Student: The target is a pentapeptide repeat-containing protein from Enterobacteriaceae, possibly just one domain of it: LPPSFMERDGDIIKGFNFSNSKFTYSDISHLHFDECRFTYSTLSDVVCSNTKFSSSDMNEVFLQYSMTTQQQPSFIDTTLKNTLI

The starting minibinder is: GKIKKEDLNILGESVNGESPFLMINFPKEEAEEVLEVVKEWADEIIEKAKKKDPEIEVEAELFLFGKGSKGATIIVNFLVKGDKSVVLDAIHN

Backbone model:
Amino acid sequence: LPPSFMERDGDIIKGFNFSNSKFTYSDISHLHFDECRFTYSTLSDVVCSNTKFSSSDMNEVFLQYSMTTQQQPSFIDTTLKNTLI
Amino acid sequence: GKIKKEDLNILGESVNGESPFLMINFPKEEAEEVLEVVKEWADEIIEKAKKKDPEIEVEAELFLFGKGSKGATIIVNFLVKGDKSVVLDAIHN
Repeated sequence: LPPSFMERDGDIIKGFNFSNSKFTYSDISHLHFDECRFTYSTLSDVVCSNTKFSSSDMNEVFLQYSMTTQQQPSFIDTTLKNTLI
Repeated sequence: GKIKKEDLNILGESVNGESPFLMINFPKEEAEEVLEVVKEWADEIIEKAKKKDPEIEVEAELFLFGKGSKGATIIVNFLVKGDKSVVLDAIHN
């Protein structure tokens, strides 16, 4: 079966379950994650200048900013329990 | 040139989770070619999963986001009824 294709309007990545994932050495700058779940994920050495996390579950996350991150990410209505930054 | 799946820049991927996925970043100019490569890759993953578990039900959804600091992004989300670990293994092997 061929995969389906969807194109989202704008830049908001909304409603995805990214639990138990890895984003290592990734440049996620300027991306906006809304209503996403990152529980138990590793974001090691990521470049996240102006990355926005809104209404998201970021509990139990390991988040290490790359030294090239120029502007801090923002966390709006986002939980960060037991998350290492 | 001809883009191969091994050339793709993977931003993120599921390791052991409820919803298998891949997230791939690429220059906007390459979108048509990359999309075809990703569709073929998703089909390969589904076929591998079905060979290991013929009763598994797997579909792939591909989402394209066209704005970011360095280009466009595709997310492949696998919809699985059955043993999701079979799909995770197919992604990584």

Where do they meet?

Tutor: Along the target's N-terminal stretch, mostly loops. The binder's strand 3 makes backbone hydrogen bonds with target S4, M6 and R8, while its strand 1 and the following loop do so with N20, K22 and S26. Binder F21, M23, F63, F65 and I75 cover a hydrophobic patch formed by target I13, F16, F18 and F23.

All structures and binding effects here are computed, not measured. Each trial mutates the parent, meaning the best binder so far.

Student: Does L11->F damage binding to the target?

Tutor: It does; predicted binding suffers greatly. In strand 1, L11 rests against target S26 and hydrogen-bonds to it through the backbone. Phenylalanine keeps both and reaches target I28, but binder V15 loses target S21 and binder F65 loses target F16. The larger ring may unsettle the fit elsewhere.

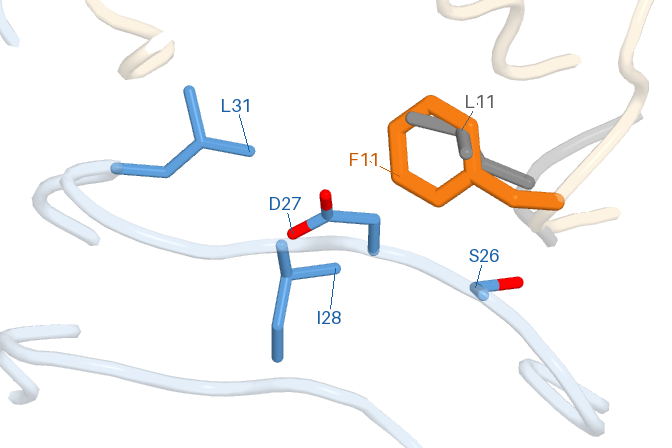
L11->F near target S26, D27, I28 and L31, with the old side chain gray, the new one orange and the target's residues blue. In every panel, a dashed line is a polar contact in that particular model; some don't hold up in repeat predictions, and the text doesn't count them.

Student: How does binding shift, if at all, with E13->D?

Tutor: It doesn't shift appreciably in the prediction. E13, also in strand 1, lies along target K22 and forms a salt bridge with it. The shorter aspartate keeps only the backbone hydrogen bond, suggesting that the salt bridge adds little.

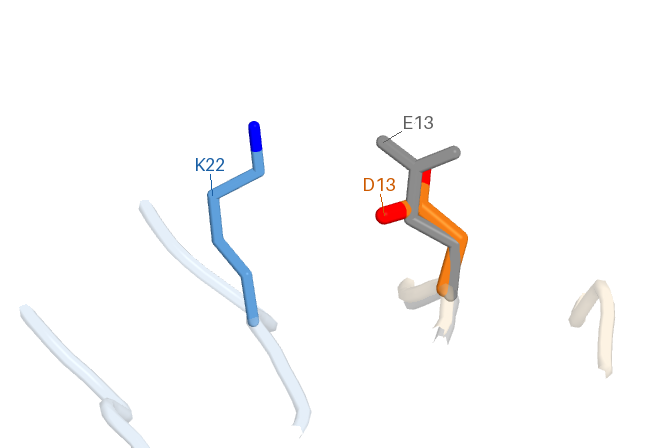
E13->D beside target K22.

Student: Is E13->F an upgrade over the parent?

Tutor: No, it's predicted to be a sideways move. Phenylalanine lies against target K22 and keeps the backbone bond, but cannot form the salt bridge. That backbone bond is common to all the variants here, and probably matters more than the side chain.

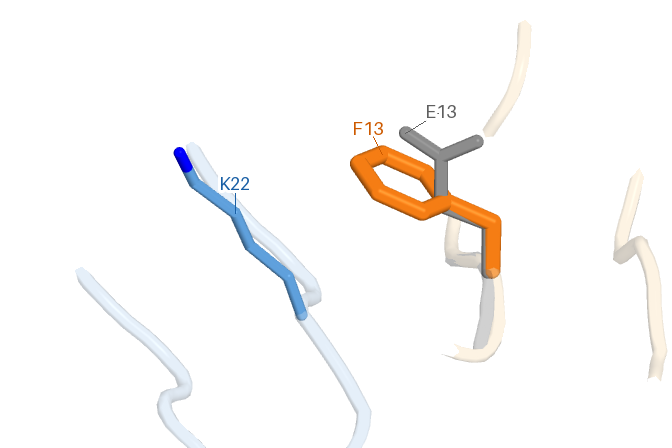
E13->F beside target K22.

Student: Is the F63->V variant worse at binding than the parent?

Tutor: No, they're comparable in the model. F63, in strand 3, contacts target M6 and F16. Valine keeps F16 and trades M6 for R8, while binder S69 picks up target D27. A smaller hydrophobic residue seems sufficient.

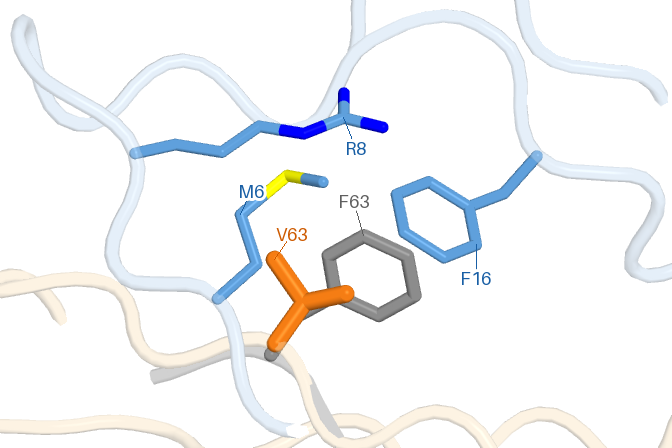
F63->V among target M6, R8 and F16.

Student: If T73->I goes into the binder, is the complex more or less stable?

Tutor: More stable, by prediction. T73, in strand 4, has no lasting contact with the target, whereas isoleucine reaches target L31. Replacing a hydroxyl with a longer hydrocarbon branch plausibly extends the hydrophobic interface, and β-branched residues suit strands. This variant becomes the parent.

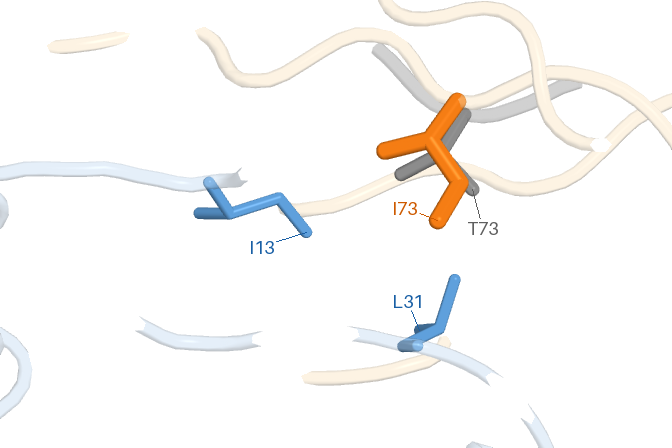
T73->I near target I13 and L31.

Student: What does K39->E do to recognition of the target?

Tutor: Predicted recognition looks essentially the same. K39, in helix 1, leans against target P3, which glutamate only grazes. Proline has no charge to pair with, so reversing the charge beside it apparently costs little.

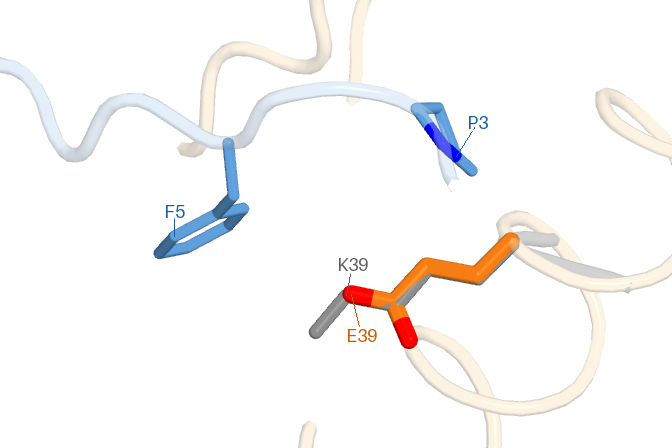
K39->E near target P3 and F5.

Student: Does I10->L harm binding?

Tutor: It does; binding is expected to suffer. Either residue in this binder loop only brushes target S26, so the contacts don't explain the drop. The different branching might affect how the binder supports its adjoining strand.

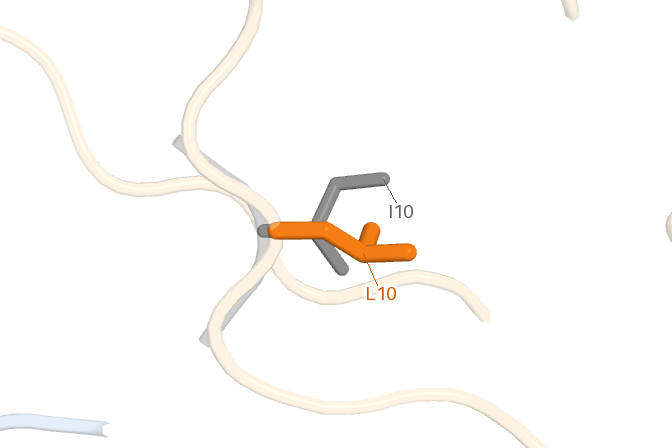
I10->L, with no target residue close enough to be drawn.

Student: Can you tell me how binding shifts with L11->F, now that the parent carries I73?

Tutor: It shifts far downward in the prediction. Phenylalanine keeps leucine's contacts with target S26, reaches I28 and adds a backbone hydrogen bond with T24. Those gains don't account for the result, but the substitution has now fared badly in both backgrounds. Extra contacts need not mean a better fit.

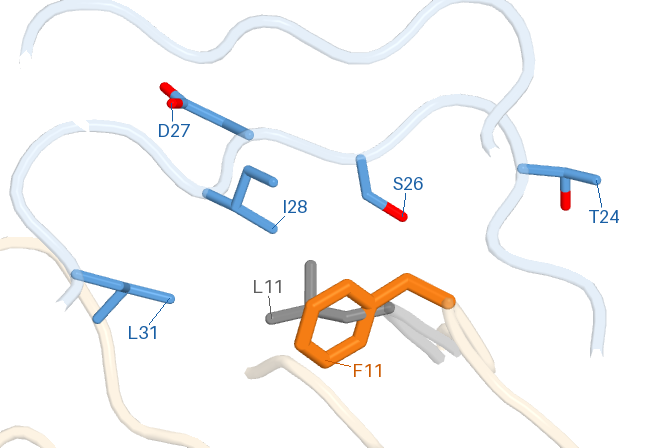
L11->F near target T24, S26, D27, I28 and L31.

Student: Would L11->H be an upgrade?

Tutor: No, it's a large predicted downgrade. Histidine preserves the contacts with target S26. Elsewhere, binder N25 gains a hydrogen bond to the backbone of target D27, and target F5 loses binder L64 while gaining K39. Since a polar ring and a nonpolar ring both fare badly, I suspect shape is the problem.

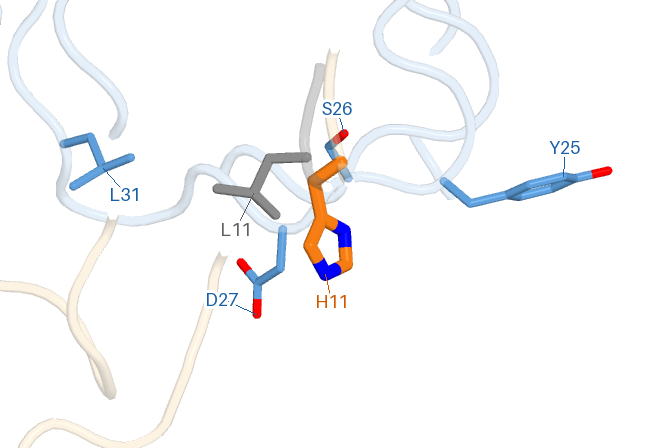
L11->H near target Y25, S26, D27 and L31.

Student: Does the I75->T variant bind worse than the parent?

Tutor: Yes, it's predicted to be worse. I75, in strand 4, sits against target F16 and F18, and threonine retains only F16. Shortening the side chain and putting a hydroxyl beside those aromatic rings probably weakens the hydrophobic center of the interface.

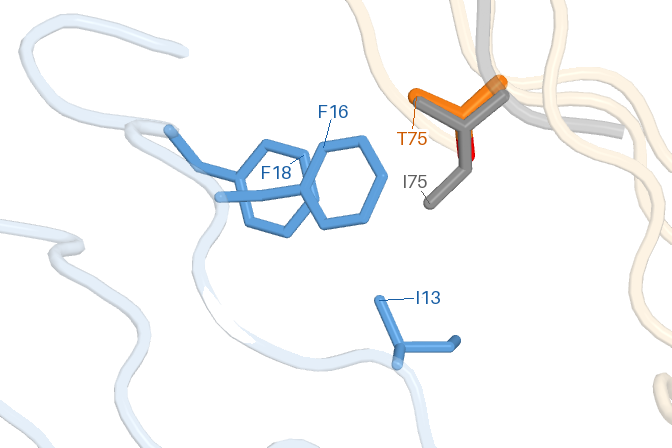
I75->T near target I13, F16 and F18.

Student: With F63->W, would the complex be more or less stable?

Tutor: About equally stable, as modelled. Tryptophan keeps phenylalanine's contacts with target M6 and F16 and adds R8. Valine, phenylalanine and tryptophan all touch F16 and fare similarly, so this position appears to accept hydrophobic residues of quite different sizes.

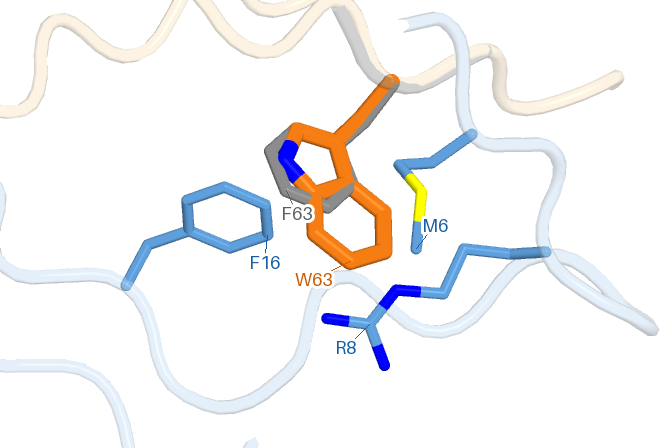
F63->W among target M6, R8 and F16.

Student: Help me understand the effect of G66->P on recognition.

Tutor: Recognition is predicted to improve. G66, in strand 3, only skims target G10 and D11, while proline settles against D11. Binder K67 now contacts target D27 and hydrogen-bonds to its backbone, and binder E61 meets target M6. Binder E18 loses its salt bridge with target R37, and binder L62 loses target P3.

Proline restricts the backbone where glycine leaves it flexible, so it may hold its neighbors in a useful position. The parent now carries T73->I + G66->P.

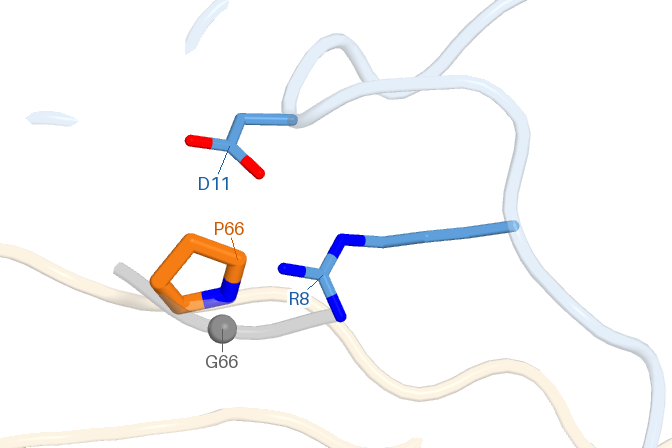
G66->P near target R8 and D11.

Student: Is I73->L damaging to binding?

Tutor: It is; computed binding suffers. Leucine contacts target I13 instead of L31. Binder M23, F65 and P66 also lose target F33, I12 and D11, respectively. Some polar contacts appear, including binder E18's salt bridge with target R37, but apparently don't compensate. Hydrophobicity alone seems insufficient: of the residues tried here, only isoleucine reaches L31.

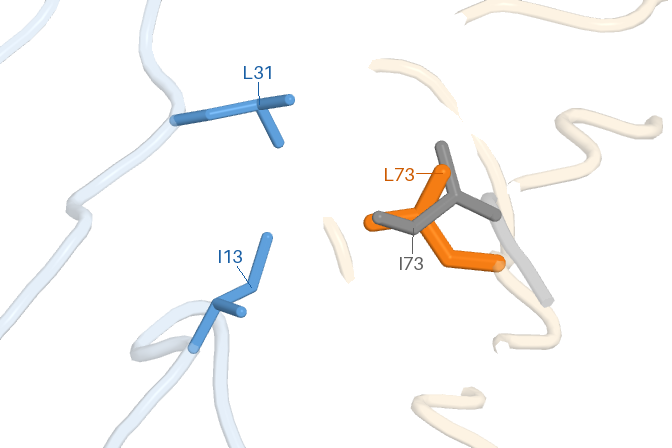
I73->L near target I13 and L31.

Student: Does E61->Q shift binding either way?

Tutor: No real shift is predicted. Glutamate and glutamine at this strand 3 position both lie against target M6. They are similar in size and shape, and a contact with methionine has no obvious need for a charge.

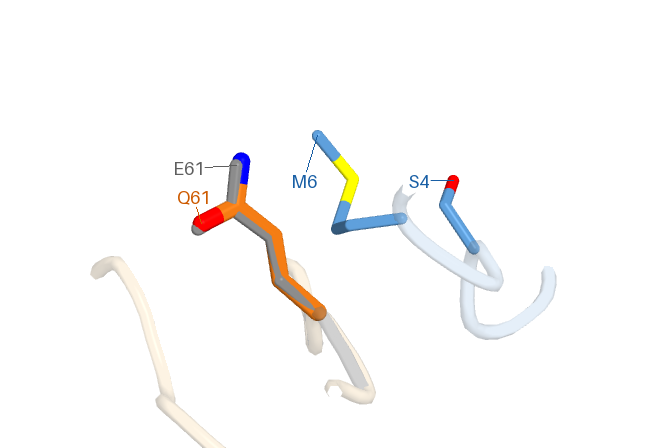
E61->Q near target S4 and M6.

Student: Is F21->H an upgrade on the parent?

Tutor: No, the model makes it a downgrade. F21, in strand 2, nestles against target F18, S21 and F23. Histidine keeps F18 and hydrogen-bonds to S21 but loses F23, and binder S19 loses its hydrogen bond to target N17. The new bond probably cannot replace a nonpolar ring spanning the target's phenylalanines.

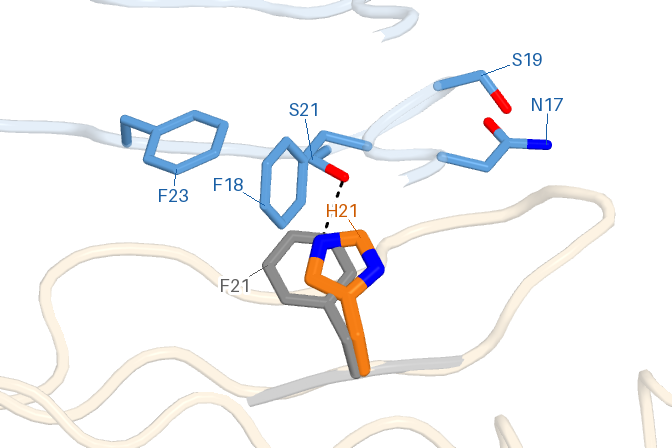
F21->H among target N17, F18, S19, S21 and F23.

Student: Is the G12->A variant a worse binder than the parent?

Tutor: Yes, worse in the prediction. G12, in strand 1, makes only glancing contact with target K22 and F23. Alanine's methyl meets F23, but binder F21 loses that same residue, and binder K67 loses a hydrogen bond to target S29. Glycine may leave the room that F23 needs to sit against F21.

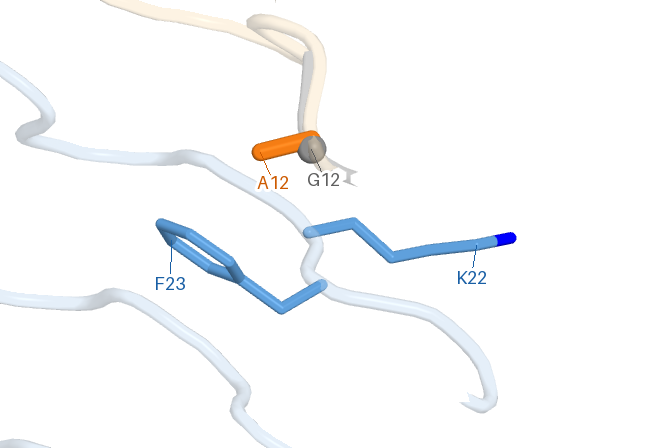
G12->A near target K22 and F23.

Student: Would L11->I make the complex more or less stable?

Tutor: It should be about equally stable, according to the model. Isoleucine keeps leucine's backbone bond and side-chain contact with target S26, though binder K67 loses its bond to the backbone of target D27. This fits the idea that position 11 takes a branched aliphatic side chain more readily than a ring.

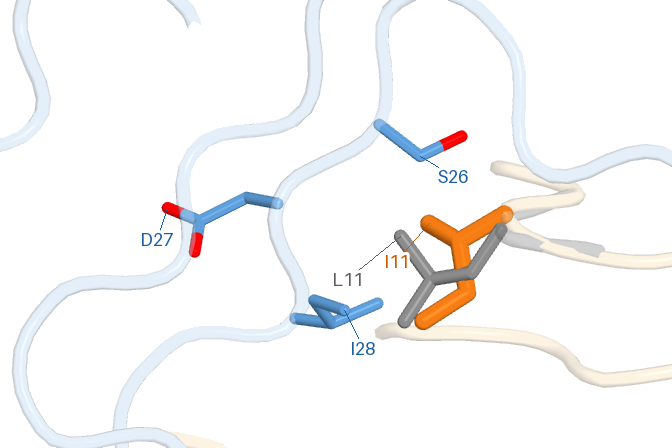
L11->I near target S26, D27 and I28.

Student: And how does N16->S affect recognition?

Tutor: It looks essentially the same in the prediction. This binder loop residue hydrogen-bonds to target N20 backbone to backbone, which serine does too. Binder K67 loses its bond to target S29 without evident cost, so that loss alone is unlikely to explain the G12->A result.

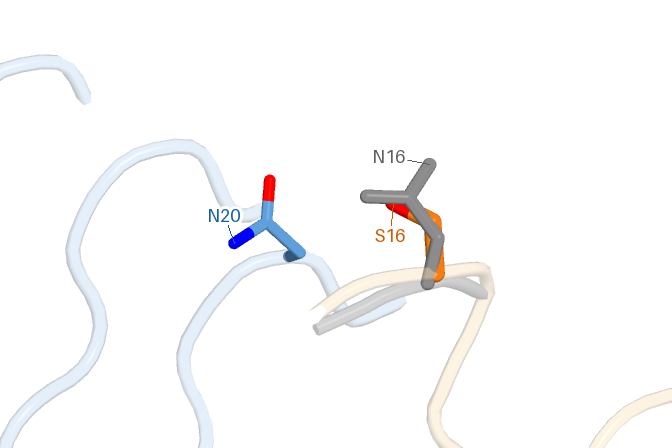
N16->S beside target N20.

Student: Which design comes out best overall?

Tutor: The one carrying T73->I + G66->P. It has a confidently modelled interface and is predicted to bind far better than the starting design: GKIKKEDLNILGESVNGESPFLMINFPKEEAEEVLEVVKEWADEIIEKAKKKDPEIEVEAELFLFPKGSKGAIIIVNFLVKGDKSVVLDAIHN

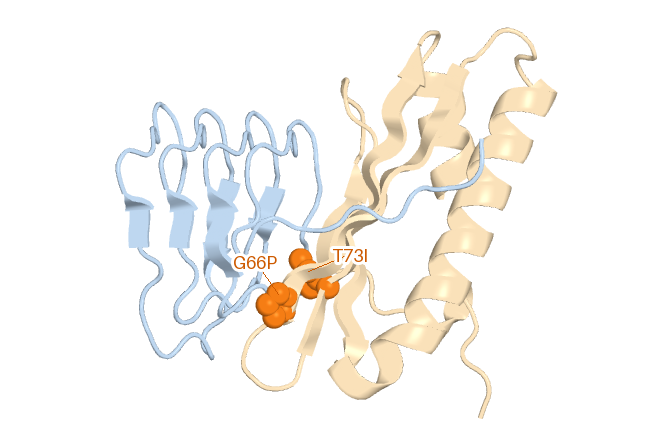
The whole final complex, with the target pale blue, the binder pale orange and the side chains that differ from the start as orange spheres.

Student: So what does this target want from a binder?

Tutor: The predictions favor a hydrophobic center held between backbone hydrogen bonds to target S4, M6 and R8 and to N20, K22 and S26. In the binder, they favor F21 against target F18 and F23, I75 against F16 and F18, and I73 reaching L31. M23 and F65 also cover this surface, though neither is mutated here. Proline is preferred at 66, against target D11, where it may help position binder K67 by target D27.

Near target S26 and F23, the modelled fit looks exacting: leucine or isoleucine at binder position 11, glycine at 12, and isoleucine rather than leucine at 10. Binder positions 13, 16, 39 and 61 tolerate the substitutions tried, and 63 accepts small or large hydrophobic residues.

The predictions argue against rings at 11, polar replacements at 21 or 75, and leucine at 73. They also give little reason to pursue salt bridges with target K22 or R37 at the expense of the hydrophobic fit.